The target is a PAS domain S-box from Halobacteria.

Target sequence: MEMGDFSSVLLEHAREKLVVVDAAGTYVYVNEASTEIVGYEPSQLVGERAIEYVHPDDRTTVLEQFEAVIEATGSSATVRYRHAAADGGWVWLESRFTNPRTTRSRAVS

Starting binder: PPARPSFSEEEVARGLRAYRLIIAELRRFAERLGDREERRRLLDILRRPYLIIERPGTPPEEEAAER

In silico complex, binder last:
């Protein structure tokens, strides 16, 4: 895979914040749209726990939805929550959490 | 105010395509790291990654309606 293909994919999502997290909710990847939407550069977020950027009043709902998605491969959930803004305020986001099918059961099971 | 629909199939498909390319690229970089500890950490993190697609939304109408 060439870096040029990677750049093209990023341009397709120029208006949406695209995020990859691990099972603990730690940011693994954040695209450049983050800067325009919440004000944080991707490098400021990668390695941080995503829940720390969720408004305290929204954390329980977000965690419950994320946990449900973790437990079911191929599942997704949509949630609205407030993300911290770099300027000190909050930004309402609509987010779709997806547990993609990255590995299927082996045909021999 | 007009209702904002949930994520379309097209948006989800684009996100999943991006996800696959991102994970593949991150794994390729991890496999080339000279530092064995960093390589192991990154590959472990990439074991169960999850995709999140987000966009700016309007405040929920329920907050306005609770008066």
């Amino acid at each position: 895979m060439e870096m040029g293909d990677f750049s093209s994919v990023l341009l397709e999502h120029a208006r949406e914040k695209l995020v990859v997290v691990d099972a603990a909710g730690t940011y693994v990847y954040v695209n450049e749209a983050s800067t325009e939407i919440v004000g944080y550069e991707p490098s400021q977020l990668v390695g941080e726990r995503a829940i720390e950027y969720v408004h305290p009043d929204d954390r329980t709902t977000v965690l419950e939805q994320f946990e449900a998605v973790i437990e079911a491969t191929g599942s997704s959930a949509t949630v609205r929550y407030r993300h911290a803004a770099a300027d000190g305020g909050w930004v309402w986001l609509e987010s779709r959490f997806t547990n993609p099918r990255t590995t299927r059961s082996r045909a021999v099971s | 105010p007009p209702a904002r629909p949930s994520f379309s199939e097209e948006e989800v498909a684009r996100g999943l395509r991006a996800y696959r390319l991102i994970i593949a690229e991150l794994r390729r970089f991890a496999e080339r790291l000279g530092d064995r500890e960093e390589r192991r950490r990154l590959l472990d993190i990439l074991r169960r990654p999850y995709l999140i697609i987000e966009r700016p939304g309007t405040p929920p109408e329920e907050e306005a309606a609770e008066r």

All structures and binding outcomes here are computer predictions, not measurements.

The first mutant is L21→F + E61→D. L21, in the binder's first helix, rests against target V9, while loop residue E61 has no lasting contact. The mutations are predicted to spare affinity, so the starting design remains the current lead. F21 meets target F6 instead, probably trading one hydrophobic contact for another, and D61 stays unengaged.

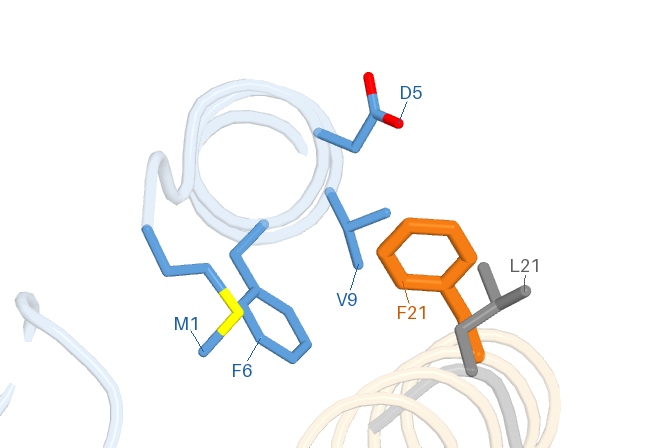
L21→F near target D5, F6 and V9, with the old side chain gray, the new one orange and target residues blue, as in all close-ups. Only one of the repeated predictions is pictured each time, with dashes for its possible hydrogen bonds; the text follows the consensus of the predictions, so the two can differ.

L21→I + E61→P revisits the V9 contact and the free loop position. I'd call it neutral for predicted binding. I21 touches target D5, F6 and V9, and P61 finds no partner. Position 21 seems indifferent to the exact shape of its hydrophobic side chain.

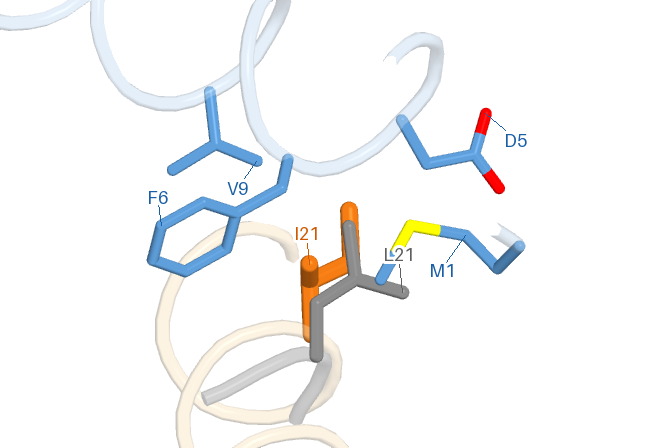
L21→I near target D5, F6 and V9.

In E25→T + L51→Y, the first-helix glutamate has no regular partner, whereas L51, in the binder's strand, makes a backbone hydrogen bond to target T98. Computed binding neither gains nor loses. T25 reaches target F6, and Y51 keeps the bond while lying against T98 and P100. Binder Y50 slips off target V21, which may offset these additions.

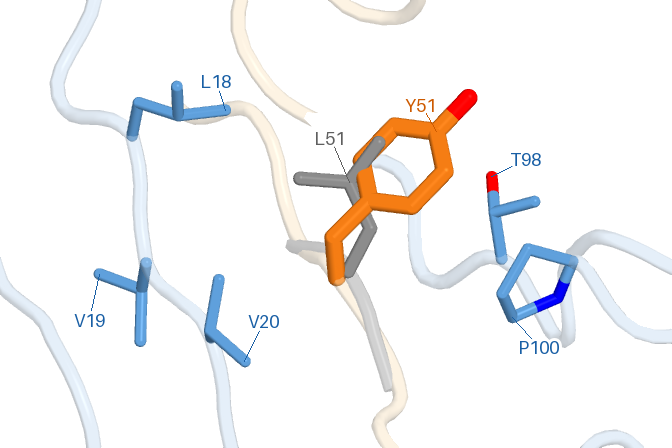
L51→Y beside target T98 and P100.

V12→I + L51→K alters a first-helix contact with target R96 and the strand residue bonded to T98. In predicted binding, this is a long step backward from the current lead. The binder has no reliable placement, so new contacts can't be read. Lysine may be uncomfortable near hydrophobic target L18 and P100, though a bulkier residue 12 could also be responsible.

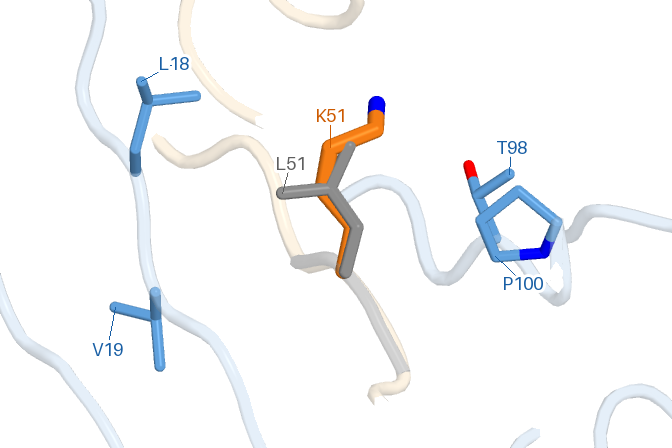
L51→K near target L18, T98 and P100.

Next is R14→P + I23→A, both in the first helix. R14 forms a salt bridge with target E16 and a hydrogen bond to H13 involving backbone, while I23 grazes V20. Once they are replaced, the modelled interaction is badly undermined and the binder's position becomes uncertain. Proline removes the charge and tends to break helices, and alanine may leave a cavity. Either could account for the loss.

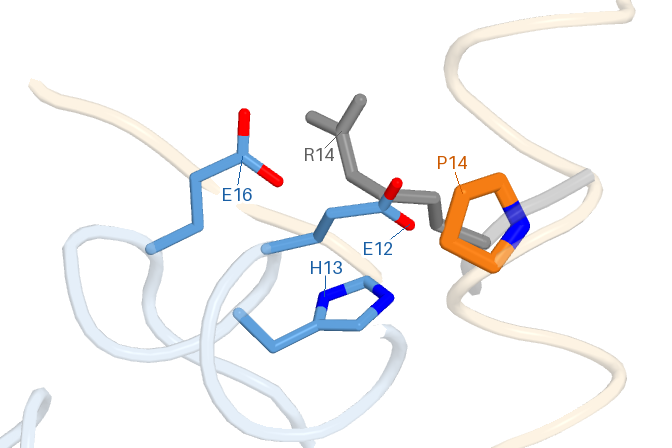
R14→P near target E12, H13 and E16.

F7→T + Y50→N replaces two aromatics. F7, in the N-terminal loop, lies across target E94, S95 and R96. Y50, in the strand, bonds to the backbone of target V21 and nestles among V21, D22, A23, F66, I70 and N99. The mutations compromise predicted affinity and leave no dependable docking. I suspect small polar side chains can't cover these surfaces, particularly the largely hydrophobic pocket around Y50.

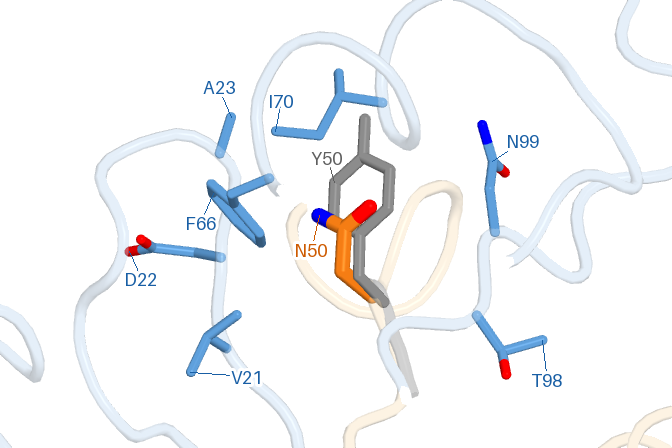
Y50→N among target V21, A23, F66, I70 and N99.

In R55→G + E63→Q, strand residue R55 holds target E94 through both backbone hydrogen bonding and a salt bridge, and loop residue E63 only brushes W92. I'd call this a heavy loser for predicted binding. No convincing complex emerges. Glycine both removes the salt bridge and makes a strand floppier, so it is the likelier culprit, though it isn't tested alone.

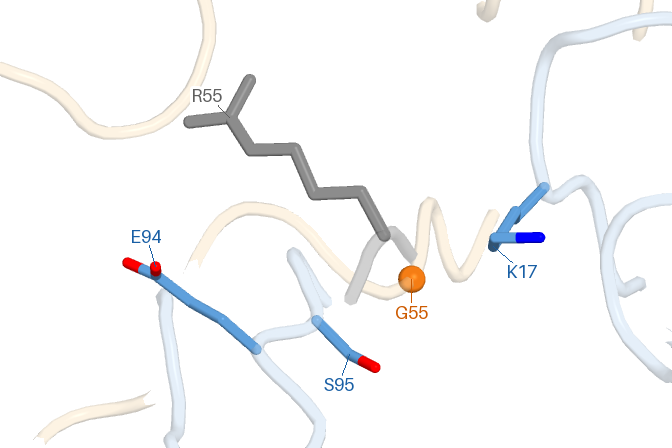
R55→G near target K17, E94 and S95.

F7→R + L46→V changes the ring lying over target E94 to R96 and a second-helix leucine that skims V28. The computed consequence for complex formation is a large loss, with the binding mode unresolved. Arginine could be repelled by target R96, and β-branched valine could weaken the binder's helix.

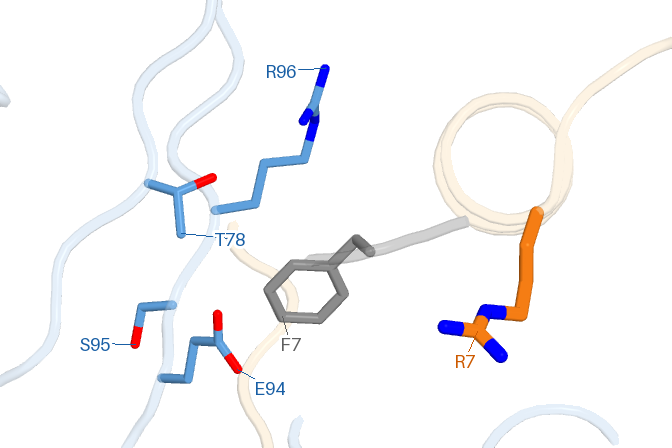
F7→R near target E94, S95 and R96, with the mutant laid onto the earlier design's pose.

In I53→L + E63→L, strand residue I53 contacts target E16 and L18 and bonds to the backbone of R96, while E63 sits at the edge of W92. Predicted binding improves, and this mutant becomes the current lead. L53 keeps L18 and the backbone bond but leaves E16, and L63 has no persistent contact. Further back along the chain, binder P49 and Y50 now hydrogen-bond to target R101, although Y50 loses its side-chain contact with V21. Leucine may let the strand seat better, but the two mutations can't be separated.

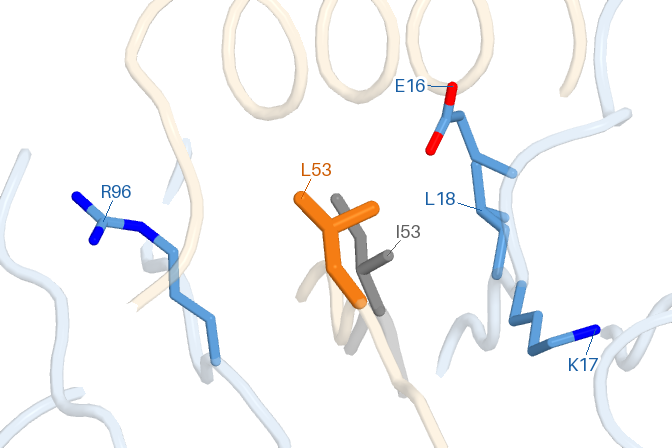
I53→L beside target E16, L18 and R96.

Y19→F + I22→W falls on the first helix, where Y19 leans on target V20 and P100, and I22 on L10, L18 and Y29. With these in place, the modelled interaction weakens. F19 keeps the same partners. W22 retains L10 and Y29 but exchanges L18 for V20 and V28, and binder P49 loses its bond to R101. The indole may be too bulky here, though the missing tyrosine hydroxyl could matter too.

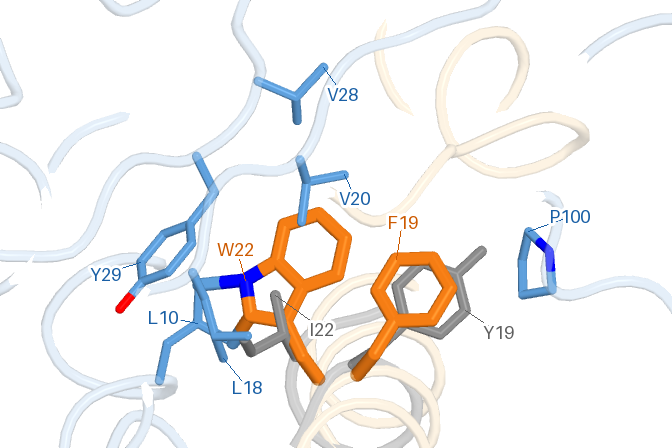
I22→W + Y19→F among target L10, L18, V20, V28, Y29 and P100.

I45→V + L53→D changes a second-helix contact with target D22 and V28, along with the leucine against L18. The mutations sharply compromise predicted affinity. V45 now only skims its partners, D53 keeps the backbone bond to R96 but loses L18, and binder P49 and Y50 release R101. Putting a charge against a hydrophobic patch is the probable cost, perhaps compounded by looser packing at 45.

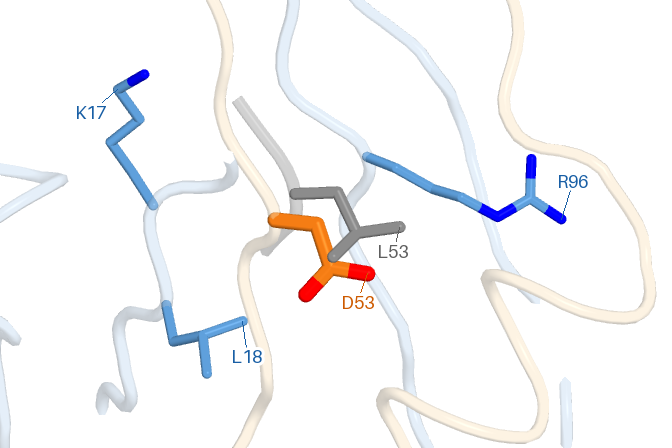
L53→D near target K17, L18 and R96.

In F29→M + Y50→F, first-helix F29 touches target M3, and Y50 occupies its pocket while hydrogen-bonding to R101. I'd call the pair neutral for computed binding, and the current lead stands. M29 makes no regular contact. F50 keeps the backbone bond and most of the pocket, gaining side-chain contact with V21 but losing F66 and R101. The ring appears to matter more than the hydroxyl.

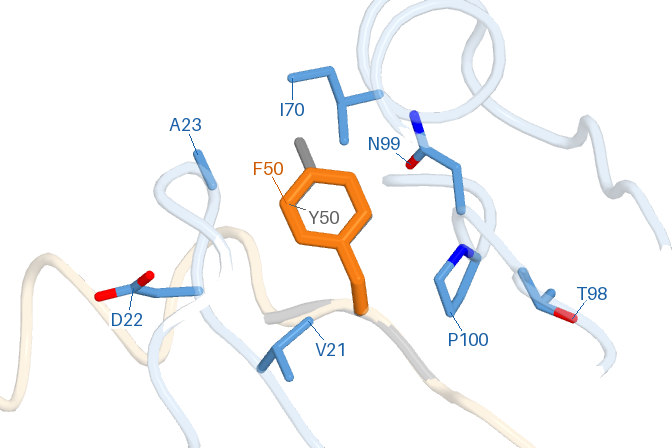
Y50→F among target V21, D22, A23, I70 and N99.

P49→A + Y50→F pairs that same substitution with a change to the preceding loop residue, whose backbone bonds to target R101. The predicted result is a gain, making this the current lead. A49 keeps that bond, F50 retains the pocket including F66 and R101, and the backbone of binder R47 now also bonds to R101. Since Y50→F brought no gain alongside F29→M, removing the proline may help the loop settle around R101, but alanine is never tested without F50.

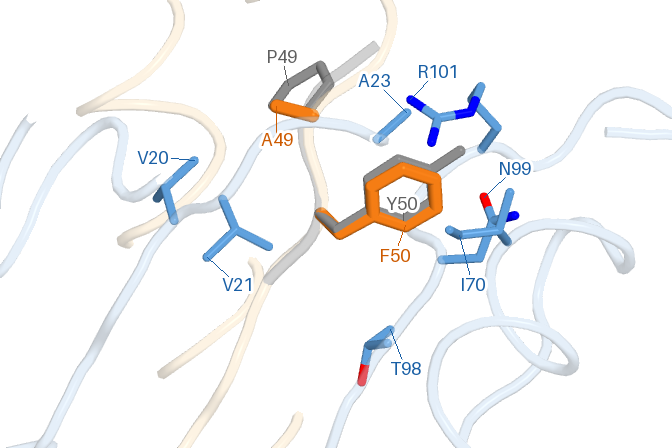
Y50→F + P49→A near target V21, A23, I70, N99 and R101.

I52→V + E54→I lies within the strand. I52 bonds to the backbone of target V19 and sits against V19, V21 and F97, while E54 bonds to the backbone of K17 and hydrogen-bonds to Y81 and S95. In predicted binding, the mutant is level with the current lead. V52 keeps the same partners. I54 preserves the backbone bond and swaps the polar contacts for packing against K17, V19 and L93, which plausibly compensates.

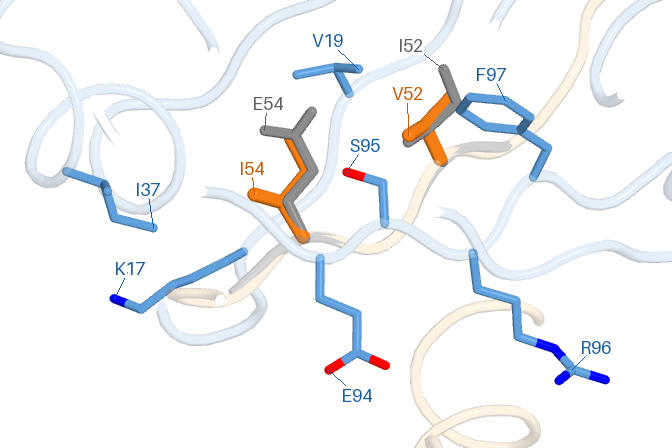
I52→V + E54→I near target K17, V19, S95 and F97.

E11→K + L16→K changes two first-helix residues at the rim, with E11 just reaching target E16 and L16 lightly touching T98 and P100. Once both become lysine, the modelled interaction is undermined. K11 lies against E16 without forming a salt bridge, K16 still grazes T98, and binder A49 loses its bond to R101. These small shifts don't explain the loss well, though L16 may help hold the binder's own fold together.

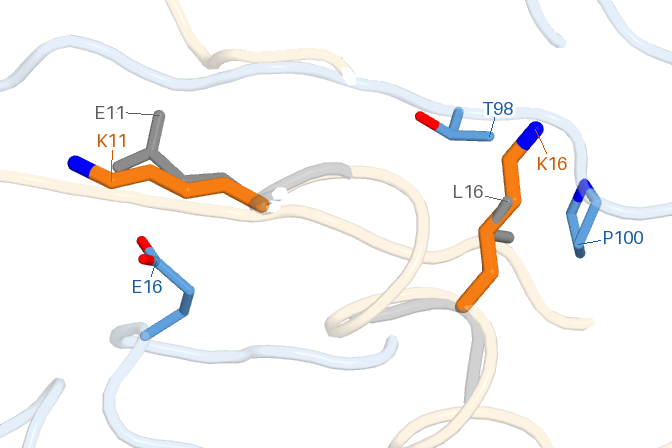
E11→K + L16→K near target E16, T98 and P100.

F7→I + I52→V alters the ring on target E94 and R96 and the strand residue facing V19, V21 and F97. The mutations spare predicted affinity, leaving the current lead in place. I7 covers the same two residues and adds hydrogen bonds to them involving backbone, while V52 again keeps its partners. Position 7 apparently doesn't need an aromatic, and being hydrophobic may be enough.

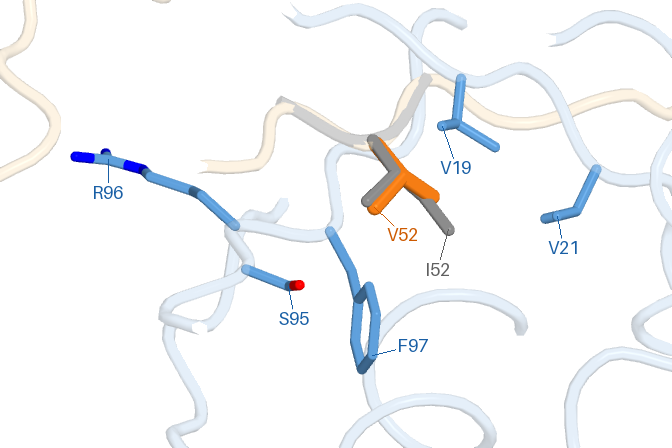
I52→V beside target V19, V21 and F97.

The best design overall therefore carries P49→A + Y50→F + I53→L + E63→L. It is predicted to bind far better than the starting design, with a confidently modelled interface.

Final binder: PPARPSFSEEEVARGLRAYRLIIAELRRFAERLGDREERRRLLDILRRAFLILERPGTPPEELAAER

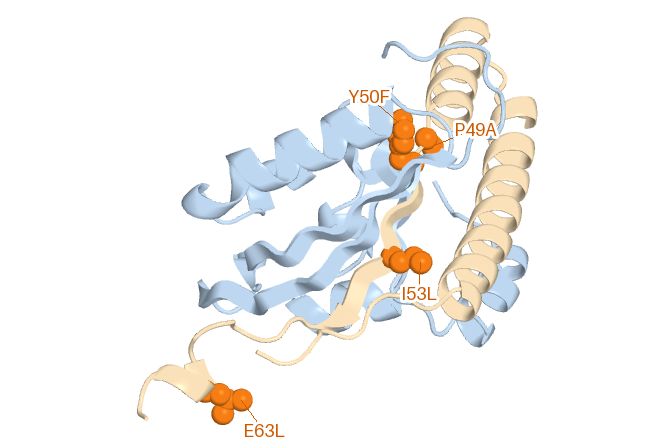
The whole final complex, with the target pale blue, the binder pale orange and side chains that differ from the start as orange spheres.

The predictions favor a binder that slots a strand between two of the target's strands. Binder residues 50, 52 and 54 pair their backbones with target V21, V19 and K17, while 51, 53 and 55 pair with T98, R96 and E94. The favored side chains are an aromatic at 50 for the pocket by F66 and I70, leucine or tyrosine at 51, isoleucine or valine at 52, leucine at 53 against L18, and arginine at 55 opposite E94. Position 54 accepts glutamate or isoleucine. Just before the strand, the best design has alanine at 49, and the backbones of 47 and 49 engage target R101.

Around the strand, the predictions favor a hydrophobic residue at 7 over target E94 and R96, arginine at 14 facing E16, and a moderately sized aliphatic at 22 against L18 and Y29. Positions 21 and 61 are forgiving. Because the mutations came in pairs, the warnings are inferences, but I would avoid charges at 51 and 53, polar replacements for the rings at 7 and 50, glycine at 55, proline at 14, tryptophan at 22, and lysines together at 11 and 16.